The surface that this nanobody covered on its target, an ATP-binding protein from Streptomyces, was made up of an exposed beta strand, the end of the helix leading into it, and a neighbouring loop rich in alanine and proline. Every structure and outcome described here was computed by a structure prediction model, and binding was never measured.

Target sequence: MDESSGDRGLGRPGAAPALETSLTLDGDGSRIAQARHLAAAFLTKVKAECGTPVAADTVQIVQLIVSELVTNARKYAPGPALLRLRTTGPVLRVELWDSNPVLPAAEAPDPSRIRRHGLEIVAALARAITVEQTSVGKRITADVTLATA

Starting nanobody sequence: DVQLVESGGGLVQPGGSLRLSCAASGFTFSDRIMGWFRQAPGKEREFIGAISGNGKIIYYAVSEKGRFTISRDNSKNTLYLQMNSLRPEDTAVYYCAALALRGRIANIEAVAYWGQGTLVTVSS

The two are predicted to dock like this:
Amino acid sequence: MDESSGDRGLGRPGAAPALETSLTLDGDGSRIAQARHLAAAFLTKVKAECGTPVAADTVQIVQLIVSELVTNARKYAPGPALLRLRTTGPVLRVELWDSNPVLPAAEAPDPSRIRRHGLEIVAALARAITVEQTSVGKRITADVTLATA
Amino acid sequence: DVQLVESGGGLVQPGGSLRLSCAASGFTFSDRIMGWFRQAPGKEREFIGAISGNGKIIYYAVSEKGRFTISRDNSKNTLYLQMNSLRPEDTAVYYCAALALRGRIANIEAVAYWGQGTLVTVSS
């Protein structure tokens, strides 16, 4: 396993993830609780099956990220969405795929900008956020360091 | 008073790489969402991607996934575009942009300031 400073990828391009799970988000408001439970269960599996140490506060950070991404999709991208968690090593990749290809607006200070806490919260907690347009929506990716060797 | 000066363009072989730089002055660089656009001959100016003021949120257009990387160095007031696996279709004038405080990121009308552009030619 090669660790290099500043590496942005989950692993090598084209590498299969060691573990992956997903949750379809199709309009049920209770899915936020399911997404938080999925994240906790997934990280338990990562600890058990991959040997990656995962601190308890990291689990809470990932659950918060997942909650904010799901909330953001419900507010700004109505329609089908998919939450996916993937890891191949010390980095967890949290992906949310939605059905709205419009990139977030760059807005002057106003109340609606303040109320968009979700992506700003994720940006503070994750290593970085990438927002990529797709043909039918967009993919929001947040990378979270699980453990440093 | 505001200046955006691109550099690093030139002639490159298909499959090659090129790193563009944009030196910024005349405004608070770290407060601005910065972006890259390009305009190929006979085509409309096209959004490539953008990066938030602190560099933590990076946006990419669908057509450039995986080949281009946007970064910034706020200590040097410089925006970067790393382009890999270049193709003849990437031949264009590349523009650095400082986005307005309001508007859609991918929208040309949301740009407050443009650079002069730097030509990238991908040809064998």

Residues are numbered sequentially along each chain, with no antibody numbering scheme. In the starting model, CDR2 and the framework just after it ran alongside target residues I129 to Q133, while CDR3 lay against the target loop around A106 to A108. Each variant carried one change to the parent sequence, meaning the best design up to that point, and was compared with it.

The first variant was I105E, in CDR3, and its predicted effect was strongly negative. The binder's I105 had rested against target A106, and with glutamate there the model could not place the nanobody reliably. An alanine methyl group offers a carboxylate nothing in return for lost water, so the charge was probably a poor match for this loop.

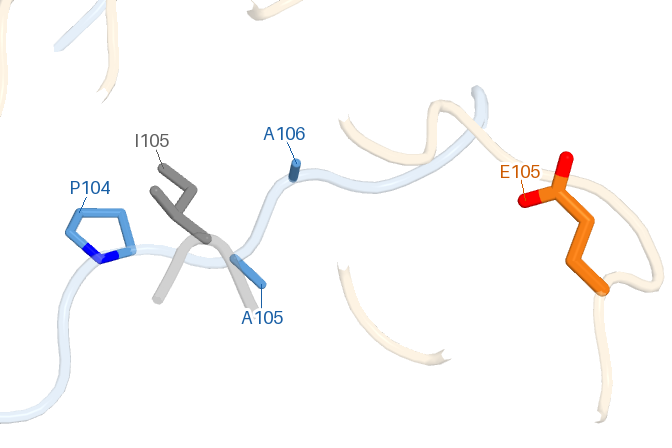
I105E laid onto the parent's pose near target P104, A105 and A106, with the old side chain in gray, the new one in orange and target residues in blue. Throughout, dashed lines are the polar contacts of just the one model drawn; the text goes by what most predictions agree on, which may be fewer bonds.

I105W, at the same position, was also predicted to be severely damaging. The isoleucine's contact with target A106 again gave way to an uncertain binding mode. Tryptophan is largely nonpolar, so the two results together suggested that size and shape mattered here as well as hydrophobicity. I105 was retained.

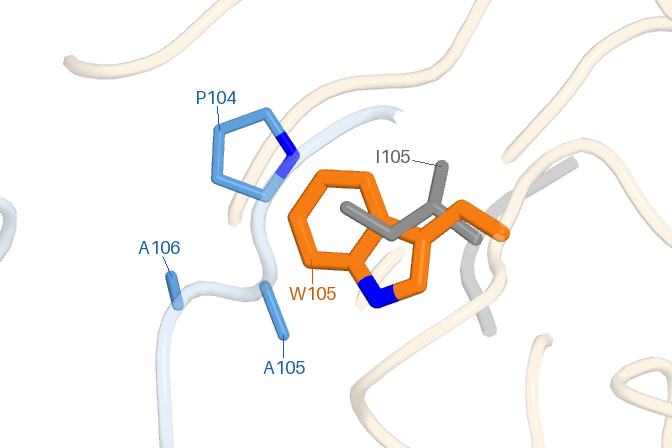
I105W shown with target P104, A105 and A106.

In CDR2, Y59V had a large negative predicted effect. The tyrosine had contacted both target P104 in the loop and V131 in the strand, and no dependable complex emerged with valine. An aromatic ring can span two such nonpolar groups, whereas valine was probably too short to connect them.

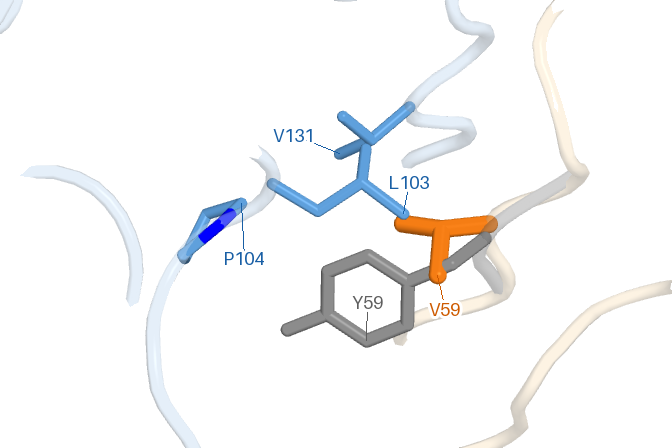
Y59V laid onto the parent's pose, with target L103, P104 and V131.

The CDR3 change A100V was predicted to be highly damaging. The binder's A100 had made no consistent contact with the target, yet the variant had no well-defined placement. The contacts did not explain this, although a branched side chain may have disturbed the way CDR3 folded.

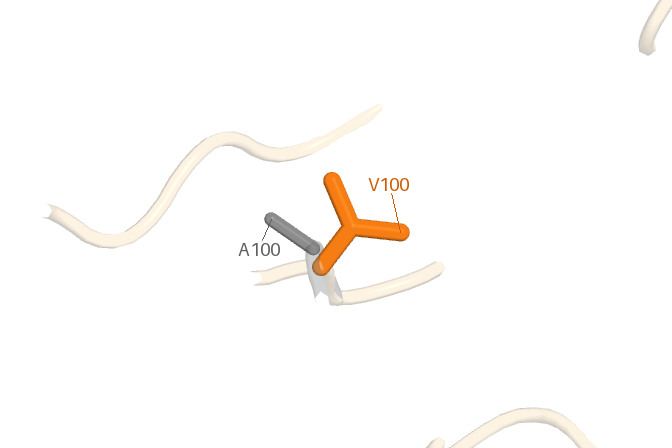
A100V in the binder, with no target residue close enough to draw.

I58T, in CDR2, was predicted to be advantageous, and this variant became the parent sequence. Isoleucine had formed main-chain hydrogen bonds with target I129 and V131, as adjacent strands do in a sheet. Threonine preserved both and added a hydrogen bond from its side chain to the backbone of I129. Both residues are beta-branched and suit a strand, so the gain plausibly came from adding a hydroxyl without upsetting the pairing.

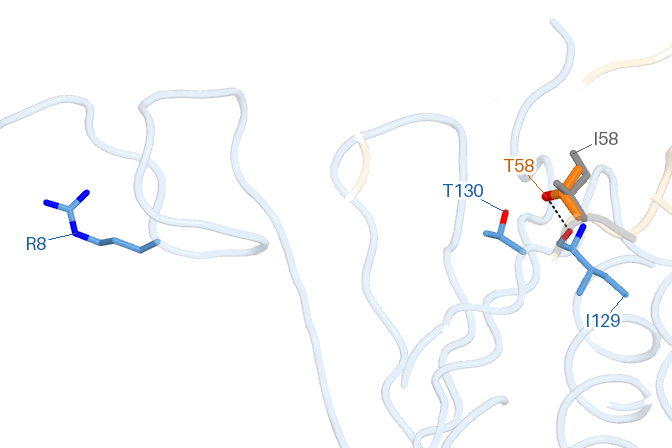
I58T shown with target R8, I129 and T130.

The model predicted S52N, also in CDR2, to be tolerated, with essentially no difference from the parent sequence. Neither serine nor asparagine engaged the target consistently, so exchanging one small polar group for another apparently left the interface alone. The change was not carried forward.

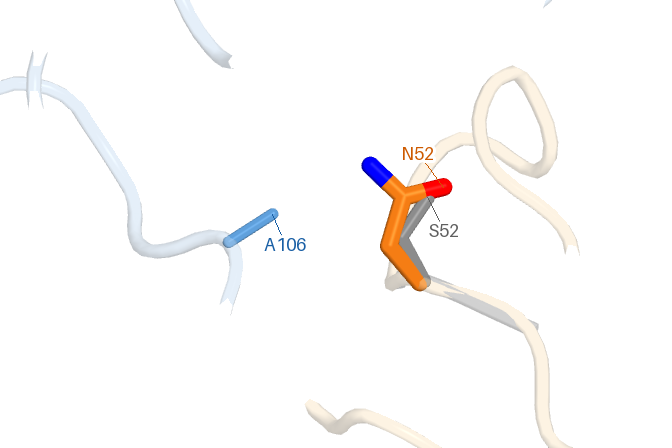
S52N shown with target A106.

For R102I, in CDR3, the predicted effect was strongly negative. The arginine had no stable target partner in this parent sequence, and isoleucine only grazed target A106. The nanobody shifted, however, and its CDR1 residue I33 lost contact with that same alanine. The cost may therefore have been indirect, arising from how a beta-branched residue shaped the binder's loop.

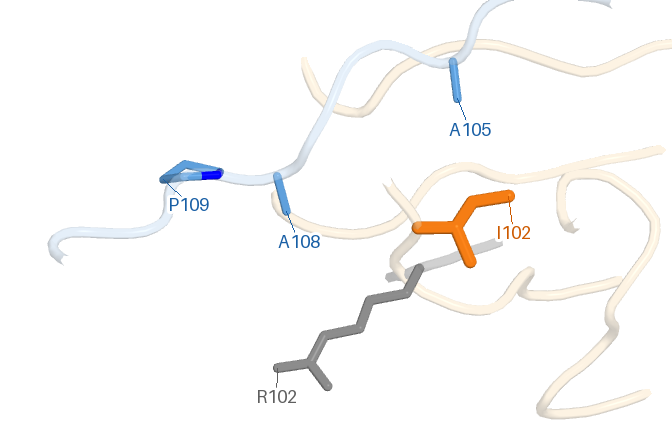
R102I shown with target A105, A108 and P109.

T58W was predicted to do severe damage. Threonine had been hydrogen-bonded to target I129 and V131, whereas the tryptophan variant could not be docked with any certainty. Since isoleucine and threonine had both supported the pairing, the likely problem was that a bulky indole did not fit where the two backbones came together.

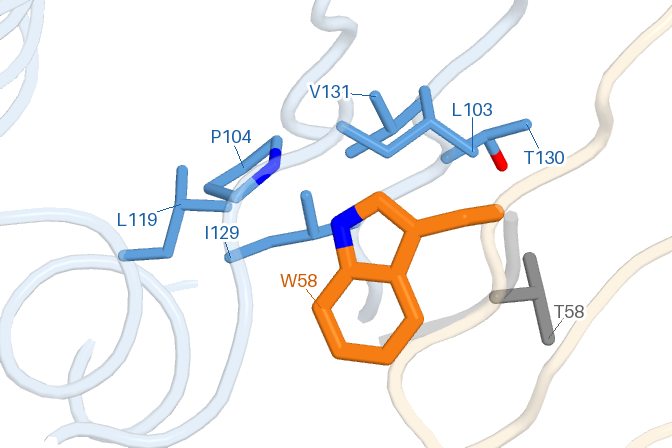
T58W laid onto the parent's pose, with target L103, P104, L119, I129, T130 and V131.

G103Y, in CDR3, had a sharply negative predicted effect. The glycine had only brushed target A105, but with tyrosine the model found no convincing arrangement of the two proteins. There was little direct contact to lose, which suggested that the binder's loop could not hold a large ring and keep its shape.

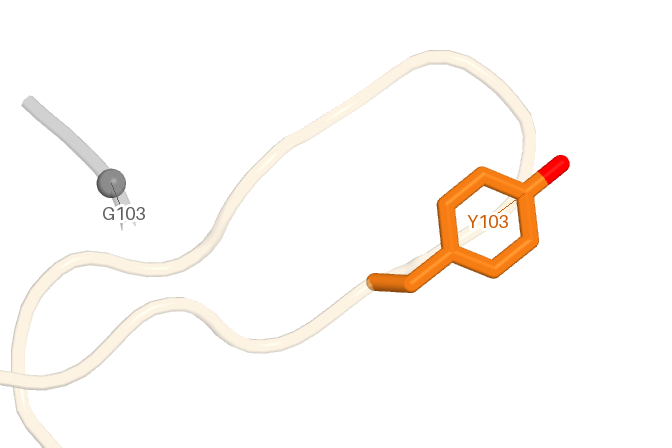
G103Y laid onto the parent's pose, with no target residue close enough to draw.

Y59R, in CDR2, was predicted to be damaging. Where tyrosine had lain against target P104 and V131, arginine lay against target A124 and L125, and the nanobody bound in a different orientation in the model. Arginine has the length that valine lacked but is charged and flexible. Neither replacement seemed able to stand in for a broad aromatic face between loop and strand.

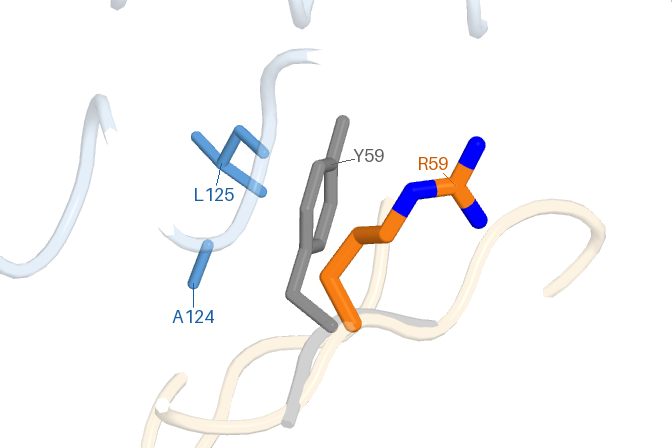
Y59R with the parent binder laid onto the variant's pose, beside target A124 and L125.

The predicted effect of K56Y, in CDR2, was negative. Lysine had donated hydrogen bonds to the backbone of target A123 and A126 at the end of the helix, where exposed carbonyl oxygens suit a positive amino group. Tyrosine lost these and kept only the main-chain bond to target I129. New contacts elsewhere, a backbone hydrogen bond from binder L101 to target E107 and packing of binder I105 against target P104, apparently did not compensate.

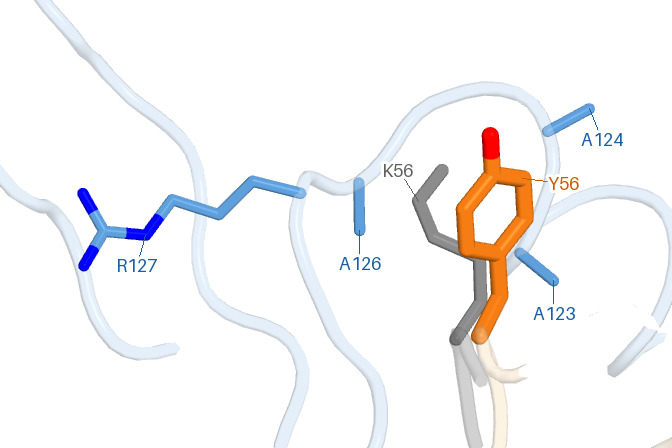
K56Y shown with target A123, A124, A126 and R127.

G103A, in CDR3, had a positive predicted effect and joined I58T in the parent sequence. Like glycine, alanine made only glancing contact with target A105, but the contacts around it changed. Binder R104 gained a main-chain hydrogen bond with target A105, binder I105 picked up target V102, and binder I33 moved from target A106 to A105. A methyl group restricts the backbone while adding little bulk, so it may have settled CDR3 in a way that tyrosine could not.

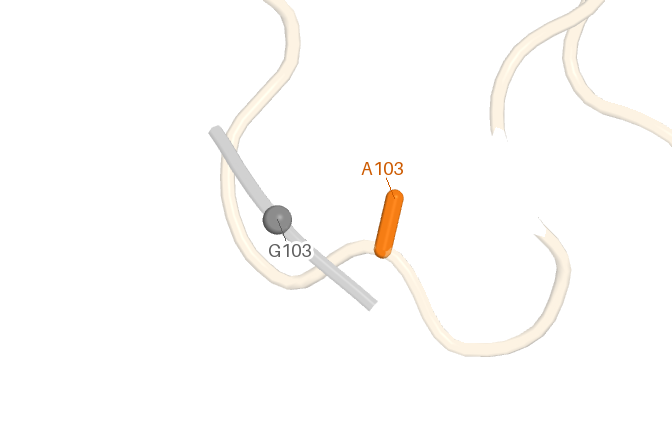
G103A in the binder, with no target residue near enough to be shown.

R102Q was predicted to be very damaging. Neither the arginine in this parent sequence nor the glutamine held a lasting contact with the target, so the contacts offered no explanation. R102 stayed in place.

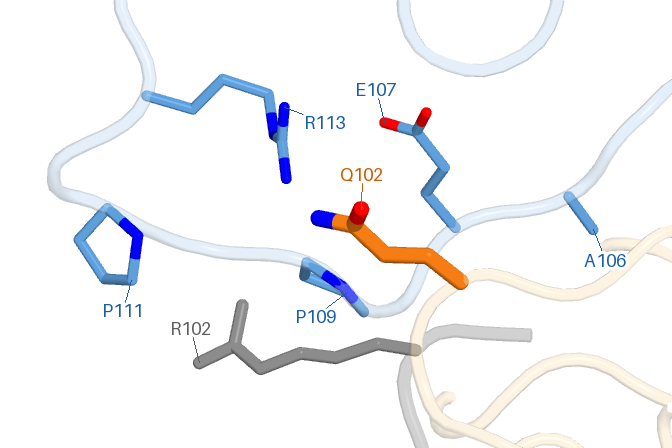
R102Q shown with target A106, E107, P109, P111 and R113.

With I57D, in CDR2, the predicted effect was large and negative. The isoleucine had nestled against target A123 and I129, where helix and strand met, and the aspartate variant yielded no trustworthy complex. A short, charged side chain probably both removed that packing and put a carboxylate against a nonpolar patch.

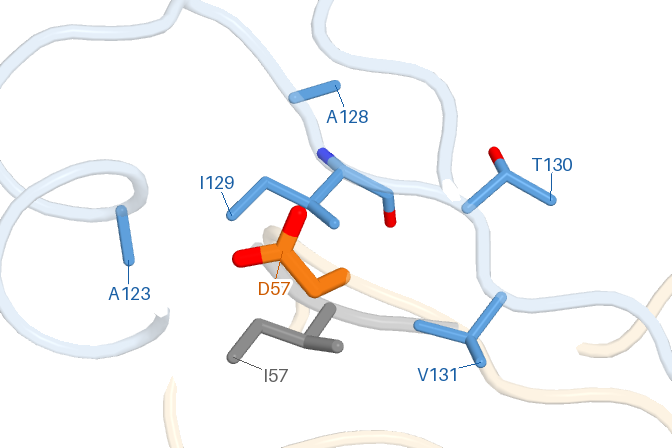
I57D laid onto the parent's pose, with target A123, A128, I129, T130 and V131.

A103P, in CDR3, was predicted to be severely damaging. Proline skimmed target A105 much as alanine had, but the nanobody moved, separating binder I33 from target A105 and binder I105 from target V102. Both contacts had arrived with G103A. Proline locks a backbone angle and has no amide hydrogen, so it may have forced an unsuitable shape on the loop.

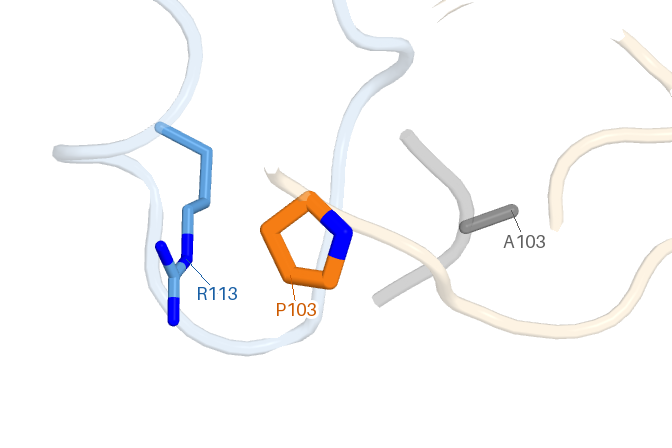
A103P with the parent binder laid onto the variant's pose, near target R113.

A106V, in the binder's CDR3, was predicted to be advantageous and was carried into the parent sequence. Valine kept the alanine's main-chain hydrogen bond with target L103 and added packing against target A105. Elsewhere, binder I57 gained a contact with target L119. The two extra methyl groups plausibly covered more of the nonpolar loop without displacing the backbone.

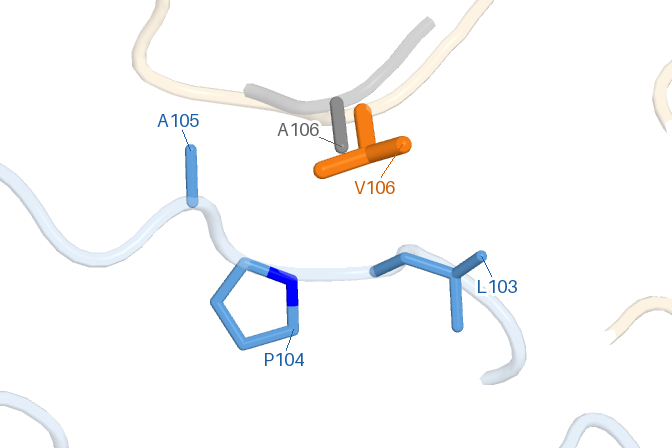
The binder change A106V shown with target L103, P104 and A105.

R102G was predicted to be tolerated, leaving the design about level with the parent sequence, which was kept. By this stage R102 formed a salt bridge with target D110. Glycine had no regular target contact, and binder I57 also lost target L119, so neither interaction appeared essential. Glycine may have allowed a loop shape that isoleucine and glutamine disfavored, but the three changes were made in different parent sequences, which left that reading uncertain.

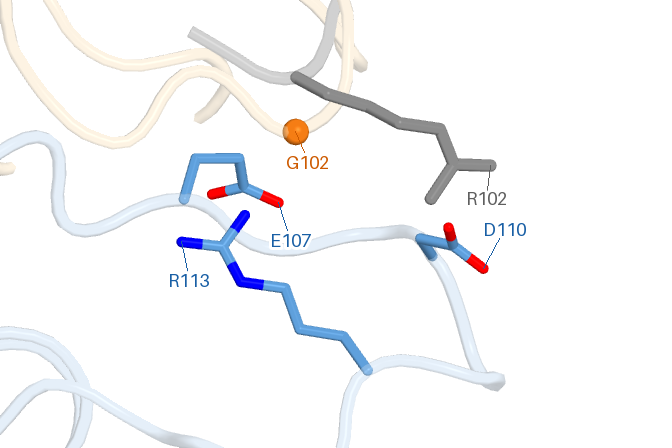
R102G shown with target E107, D110 and R113.

The best design overall combined I58T, G103A and A106V, and their joint predicted effect relative to the starting nanobody was strongly positive. Its interface was modelled with confidence.

Final nanobody sequence: DVQLVESGGGLVQPGGSLRLSCAASGFTFSDRIMGWFRQAPGKEREFIGAISGNGKITYYAVSEKGRFTISRDNSKNTLYLQMNSLRPEDTAVYYCAALALRARIVNIEAVAYWGQGTLVTVSS

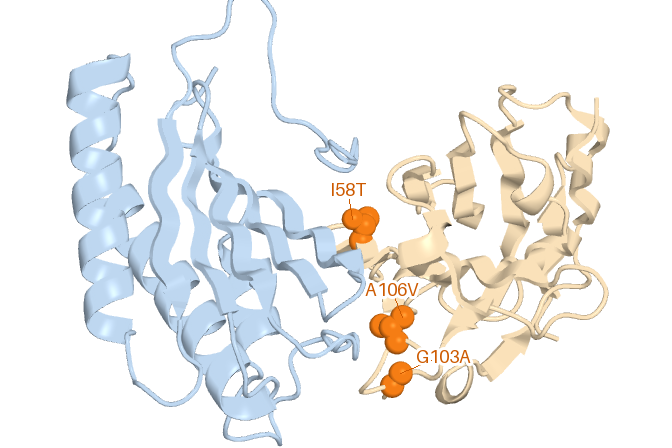
The whole final complex, with the target in pale blue, the binder in pale orange and the side chains that differ from the start as orange spheres.

The predictions favored a binder that paired its backbone with target I129, V131 and Q133 through positions 56, 58 and 60. Along that stretch they preferred lysine at 56 for the carbonyls at the helix end, a hydrophobic residue at 57 for target L119, A123 and I129, and a compact threonine at 58, whose hydroxyl bonded to target T130 in the final model. At 59 they preferred tyrosine, which covered target L103, P104 and V131 and hydrogen-bonded to the loop's backbone. The framework also took part, though it was never varied: binder F47 met target L103, binder Y60 and V62 followed the strand, and binder E64 formed a salt bridge with target R8.

Against the target loop, the predictions favored modest nonpolar side chains in CDR3, with alanine at 100 and 103, isoleucine at 105 and valine at 106, supported by main-chain hydrogen bonds from binder positions 104 and 106. Position 102 accepted arginine or glycine, but not isoleucine or glutamine in the sequences tried. The models argued against acidic residues at 57 and 105, large rings at 56, 58, 103 and 105, proline at 103, valine at 100, and loss of the aromatic ring at 59. They also suggested caution with CDR3 positions that scarcely touched the target, since changes there could be as damaging in prediction as changes at the centre of the interface.